Mutating a minibinder against an Actinomycetes metalloprotease

The starting design was a helical minibinder of 73 residues, with its first two helices set against a metalloprotease from Actinomycetes. Every structure and binding outcome here came from computation rather than experiment.

Target sequence, possibly a single domain: MRVSVIRSGGFAGVERRGECDTASDPALRDLLDRVDLDGIPPPGRVPDRFVYEIDVDGRVTTVGEAELTGPLRALVRHVLGDPG

Starting binder: SIETVYNEVDDFFELVEMYIKNGKFPVSKKELKRMIRIAELIISAAIRYGLSESIIKRLRKIRDRLVKEYRSQ

A model of the two together, with the target as the first chain:
């Protein structure tokens, strides 16, 4: 299962990207099992806020900064490789 | 959140590096003014959320360098 994340927005407008695959990353599988991508409200149109595009095997979900909580935040942090 | 502020700081450092490291600096007063405003917003947030003094000092040094360049044009 291939997972990619793109973070965009923010004050500086810099794009950050990460990609992981469950075939070589067992921790990614555990994180994916805890995430529910259904029912996430679409992001509002708030300028200068971070927006996350999450692609799981071609299924794209767009998540606003306000909705990036719990297991979803852990998943995004893992795929982007943020030091946290 | 404090994590959001760290992400803003990291993105701003990358923006500055793209202009300075490649020898391509903002060529217009308008872009310098925009970068100074971004620096001021991020410094304010860094202070509010209690980021380290070393980060705040680095942000201020970058802001001061941008202001100096702005005034030289």
């Amino acid at each position: 299962m291939r997972v990619s994340v793109i973070r965009s927005g923010g004050f500086a407008g810099v794009e950050r990207r990460g990609e992981c695959d469950t075939a070589s990353d067992p921790a990614l599988r555990d994180l994916l099992d805890r995430v529910d991508l259904d029912g996430i409200p679409p992001p509002g149109r708030v300028p200068d806020r971070f927006v996350y595009e999450i692609d799981v095997d071609g299924r794209v979900t767009t998540v606003g900064e306000a909705e990036l909580t719990g297991p979803l935040r852990a998943l995004v942090r893992h795929v982007l490789g943020d030091p946290g | 959140s404090i994590e959001t502020v760290y992400n803003e700081v990291d993105d701003f450092f990358e923006l500055v590096e793209m202009y300075i490291k490649n020898g391509k600096f903002p060529v217009s007063k308008k872009e310098l003014k925009r970068m100074i405003r971004i620096a001021e917003l991020i410094i304010s947030a860094a202070i509010r959320y209690g980021l380290s003094e070393s980060i705040i000092k680095r942000l201020r040094k970058i802001r001061d360098r941008l202001v100096k360049e702005y005034r030289s044009q």

Helix 1 supplied most of the interface. Its Glu3 paired with target Arg73 and Arg77, while Asp11 and Glu14 both paired with target Arg16. Binder Thr4, Asn7 and Glu8 gathered around target Phe50. From helix 2, Ile38 and Leu41 rested on target Phe11.

1. The first mutant combined Asn7 to Asp, Glu8 to Asn and Met18 to Arg. Asn7 had hydrogen-bonded to target Arg7 and touched Phe50, Glu8 had lain against Gly10, Phe11 and Phe50, and Met18 had grazed Val14. Predicted binding showed a gain over the start, and this became the working design. Asp7 formed salt bridges with target Arg7 and Arg77, Asn8 kept a hydrogen bond to the Phe11 backbone, and Arg18 stayed peripheral. Helix 2 gained contacts, although binder Glu3 lost its bridge to Arg77 and Thr4 its hydrogen bond to target Glu65. An acid plausibly suited the two arginines, but no mutation could be credited alone.

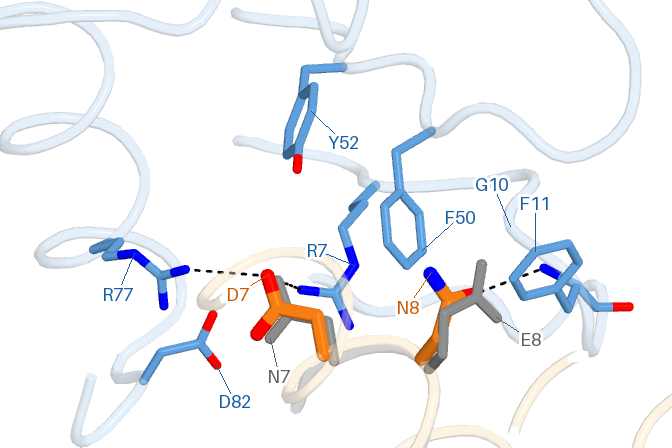
Asn7 to Asp and Glu8 to Asn near target Arg7, Phe11, Phe50 and Arg77, with old side chains gray, new ones orange and target residues blue. These views use one predicted model apiece and draw its polar contacts as dashes; the text goes by what most predictions agree on, which may be fewer bonds.

2. Asp11 to Gly came with Leu15 to Gln. Asp11 had bridged target Arg7 and Arg16 and touched Val14, while Leu15 had brushed Ala12 and Val14. The pair was expected to lower affinity sharply and was dropped. No reliable bound arrangement emerged. Glycine removes the charge and tends to loosen helices, but Gln15 may also have contributed.

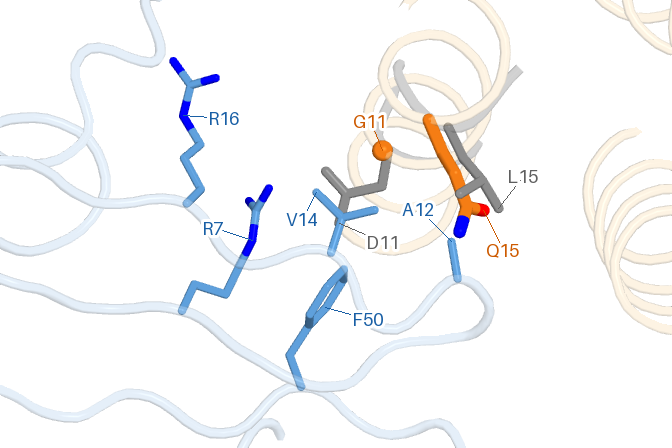
Asp11 to Gly and Leu15 to Gln near target Arg7, Ala12, Val14 and Arg16.

3. Asp11 to Gln changed the same arginine-bridging residue alone. The modelled bond with the target was weaker than in the working design, so Asp11 stayed. Gln11 hydrogen-bonded to the target backbone at Gly9, Ala12 and Val14, but both salt bridges were gone. Binder Asp7 also let go of target Arg7, and binder Asp10 of Arg16. The new hydrogen bonds apparently could not repay these combined losses.

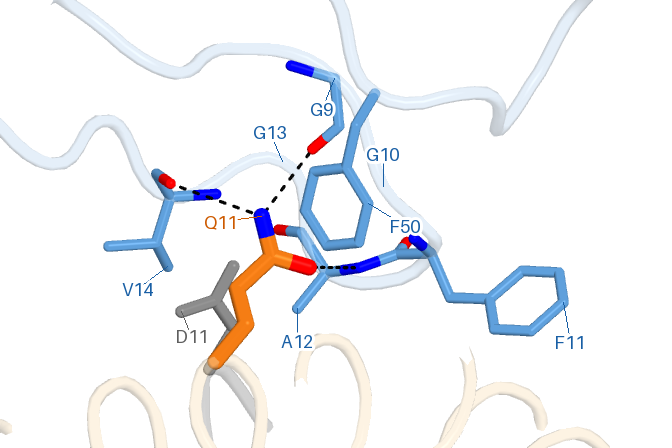
Asp11 to Gln near target Gly9, Ala12, Val14 and Phe50.

4. Ile62 to Thr altered a helix 3 residue with no lasting target contact. The predicted effect on binding was negligible, and the mutation was not kept. Thr62 also stayed clear of the target, which probably explained the tolerance.

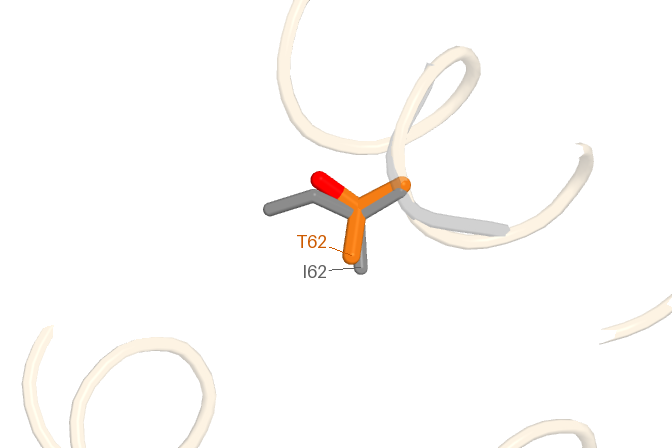
Ile62 to Thr, with no target residue near enough to draw.

5. Leu15 to Trp enlarged a side chain that had lightly touched target Ala12 and Val14. The calculation placed it far below the working design, and Leu15 stayed. Trp15 settled against both residues, while binder Ile38 lost contact with Ala12. The bulky ring may have disturbed the seating of this target loop, though the contacts hardly explained so large a loss.

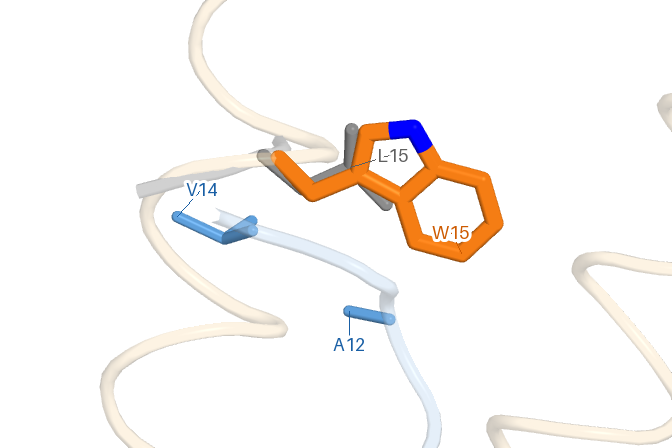
Leu15 to Trp beside target Ala12 and Val14.

6. Thr4 to Ile replaced a residue lying against target Phe50 and Glu65. The result was a large loss in predicted binding, and the mutant was set aside. It could not be placed on the target with confidence. Isoleucine is larger and lacks the hydroxyl, so it may have fitted poorly beside the charged Glu65.

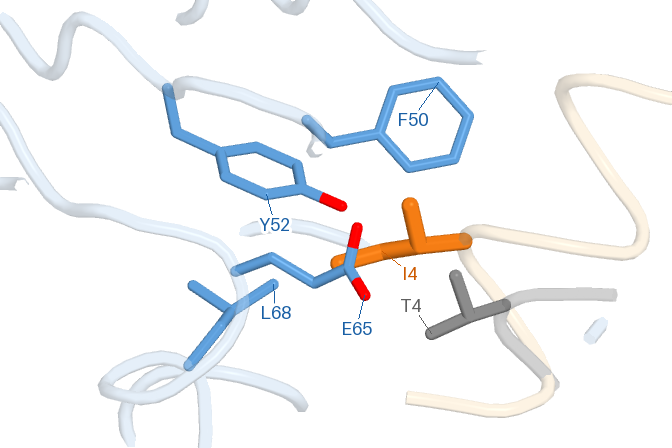
Thr4 to Ile, laid onto the earlier design's pose, near target Phe50, Tyr52, Glu65 and Leu68.

7. Ile42 to Thr changed a helix 2 residue that had leaned on target Phe11 since the first mutant. It was expected to raise affinity and entered the working design. Thr42 only skimmed the ring, but binder Ala45 now met it. The smaller side chain may have let Phe11 sit more comfortably against helix 2.

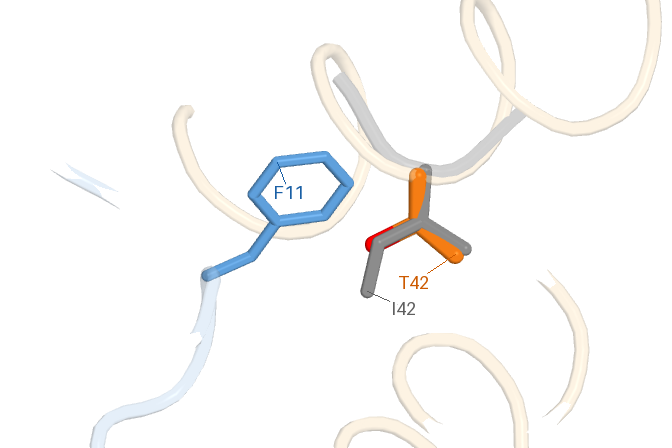
Ile42 to Thr beside target Phe11.

8. Tyr19 to Lys was paired with Ile38 to Val. Tyr19 had made no consistent contact, whereas Ile38 had touched target Phe11 and Ala12. The modelled bond was stronger than in the working design, and both mutations were carried forward. Val38 kept the same partners, and Lys19 stayed off the interface. The contacts did not explain the gain or show which mutation produced it.

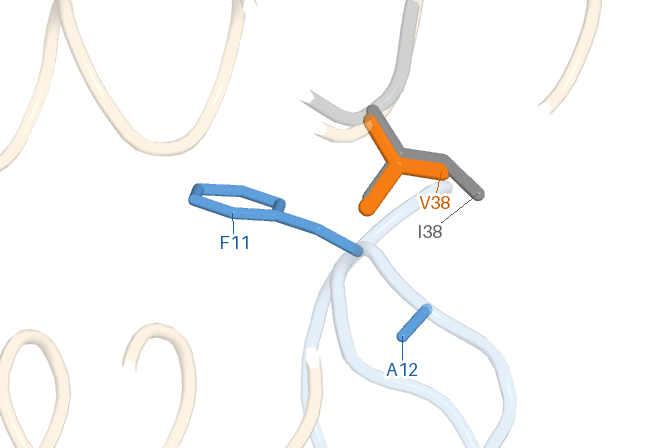
Ile38 to Val beside target Phe11 and Ala12.

9. Asp7 to Lys came with Val38 to Tyr. Asp7 had bridged target Arg7 and Arg77, and Val38 had rested on Phe11 and Ala12. The prediction was strongly unfavorable, and neither was kept. No dependable complex was obtained. Lysine could have been repelled by the arginines, tyrosine could have crowded the loop, or both.

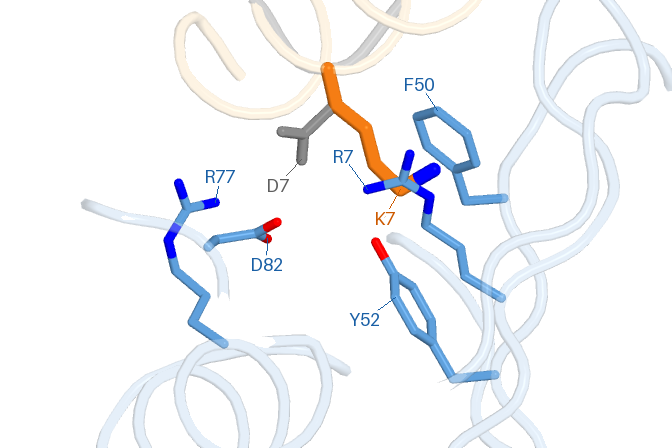
Asp7 to Lys, laid onto the earlier design's pose, near target Arg7, Phe50, Arg77 and Asp82.

10. Thr4 to Ile was tried on the updated working design, where Thr4 still touched target Phe50 and Glu65. Computed binding fell far below that design, and Thr4 remained. The placement was again uncertain. The repeat suggested a local problem with isoleucine that the intervening mutations had not relieved.

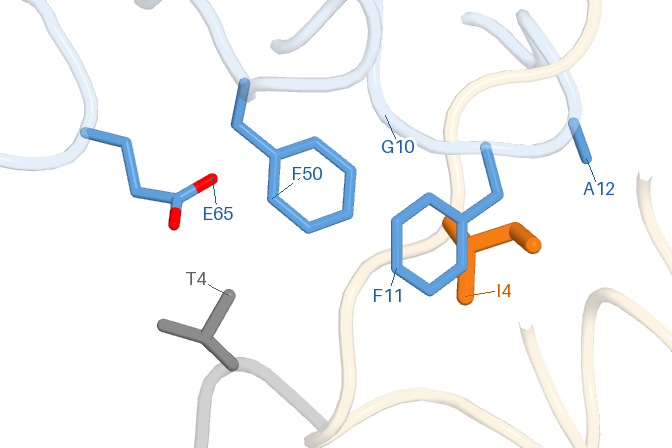
Thr4 to Ile, laid onto the earlier design's pose, near target Phe11, Phe50 and Glu65.

11. Lys57 to Ser removed a helix 3 charge that had no regular partner on the target. Predicted binding was roughly at parity with the working design, which stayed unchanged. Ser57 found no partner either, so the position seemed to matter little to the interface.

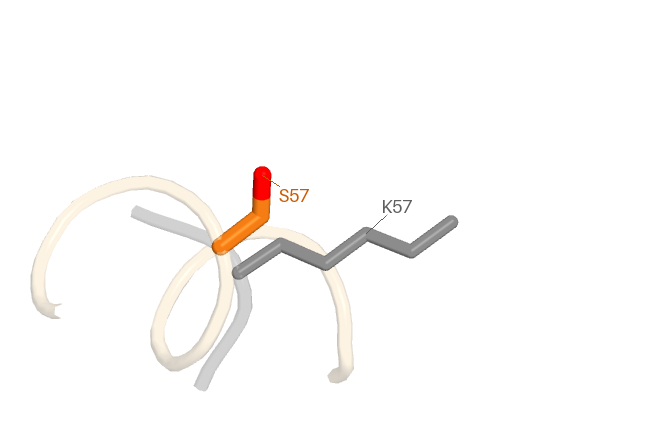
Lys57 to Ser, with no target residue near enough to draw.

12. Leu59 to Ala shortened another helix 3 residue away from the interface. It was expected to leave affinity about intact and was not adopted. Ala59 remained out of contact. The backbone hydrogen bond between binder Asp10 and target Arg16 disappeared, suggesting that this bond alone counted for little.

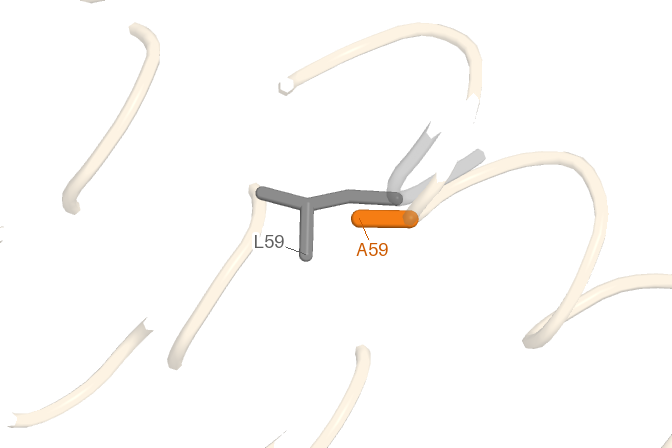
Leu59 to Ala, with no target residue close enough to show.

13. Asp7 to Ala, Asp11 to Pro and Arg34 to Ala were made together. The aspartates had engaged target Arg7, Arg16 and Arg77, and Arg34 had hydrogen-bonded to the Ala12 backbone. Modelled binding was much weaker than in the working design, and all three were discarded. No credible bound position was found. Lost polar contacts and a proline within helix 1 were both plausible causes.

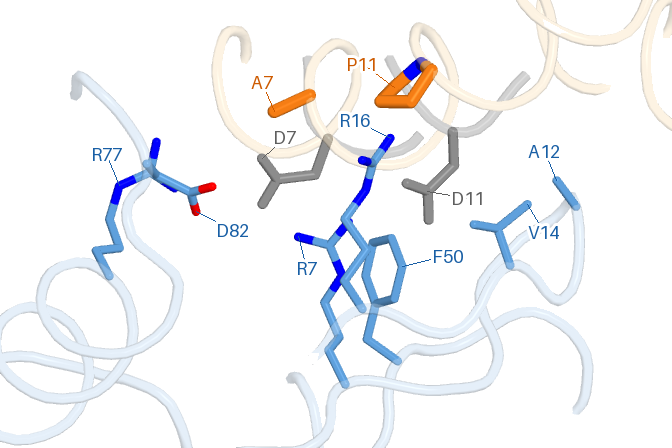
Asp7 to Ala and Asp11 to Pro, laid onto the earlier design's pose, near target Arg7, Arg16 and Arg77.

14. Asp11 to Leu accompanied Leu41 to Val. Asp11 had paired with target Arg7 and Arg16, and Leu41 had pressed against Phe11. The computed effect was highly unfavorable, and the working design stood. How the mutant would sit was unresolved. Leucine cannot pair with arginine, which fitted the other losses at position 11, although the shorter Val41 may have shared the blame.

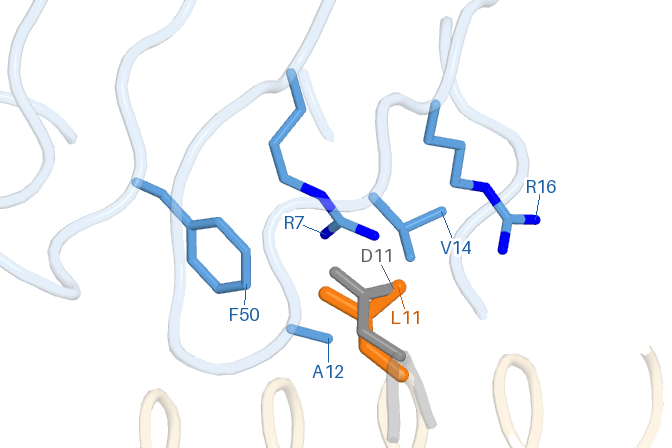
Asp11 to Leu near target Arg7, Val14 and Arg16.

15. This mutant carried Asn8 to Leu, Arg37 to Lys and Val38 to Thr. Asn8 had hydrogen-bonded to the target's Phe11 backbone, Arg37 had bridged to Asp48, and Val38 had touched Phe11 and Ala12. The prediction put it far below the working design, and it was dropped. No trustworthy interface was available to inspect. Leucine's side chain cannot hydrogen-bond, and threonine adds polarity to a nonpolar contact, but the three effects could not be separated.

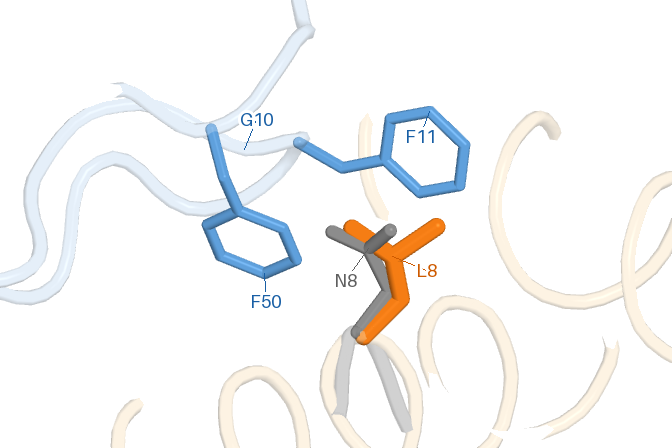
Asn8 to Leu, laid onto the earlier design's pose, near target Gly10, Phe11 and Phe50.

16. Asp7 to Tyr replaced the acid that had bridged target Arg7 and Arg77 while lying near the like-charged Asp82. Predicted binding came out about even with the working design, so Asp7 stayed. Tyr7 lay against target Arg7 and Phe50 and hydrogen-bonded to Asp82. Binder Asp11 lost its bridge to Arg7, while Glu14 gained contact with Arg16. Ring packing, the new hydrogen bond and relief of repulsion probably offset the lost salt bridges.

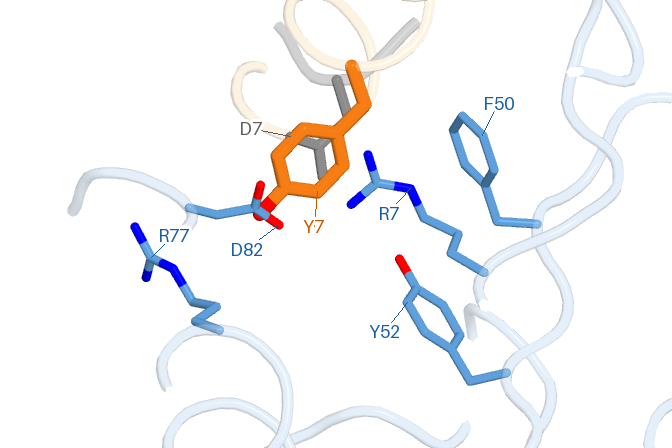
Asp7 to Tyr near target Arg7, Phe50, Arg77 and Asp82.

The best design overall was mutant 8, carrying Asn7 to Asp, Glu8 to Asn, Met18 to Arg, Tyr19 to Lys, Ile38 to Val and Ile42 to Thr. It was predicted to bind far better than the start, through a confidently modelled interface.

Final binder: SIETVYDNVDDFFELVERKIKNGKFPVSKKELKRMIRVAELTISAAIRYGLSESIIKRLRKIRDRLVKEYRSQ

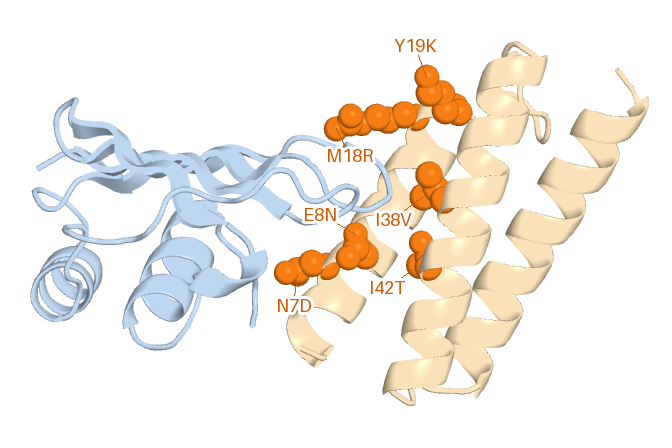
The whole final complex, with the target pale blue, the binder pale orange and side chains that differ from the start as orange spheres.

The predictions favored a binder that met the target's arginines with acids and surrounded its Phe11 loop with modest side chains. On helix 1, the clearest preferences were Asp11, facing target Arg7 and Arg16, and Thr4, beside Phe50 and Glu65. Position 7 accepted either aspartate or tyrosine, and Asn8 supplied a hydrogen bond to the loop backbone. On helix 2, the favored arrangement set Val38, Leu41 and Ala45 against target Phe11, with threonine preferred to isoleucine at 42. Binder Arg34 and Arg37 added polar links to target Ala12 and Asp48, though neither was tested alone. The predictions argued against replacing Asp11, placing isoleucine at 4 or placing tryptophan at 15, while the helix 3 mutations made little difference.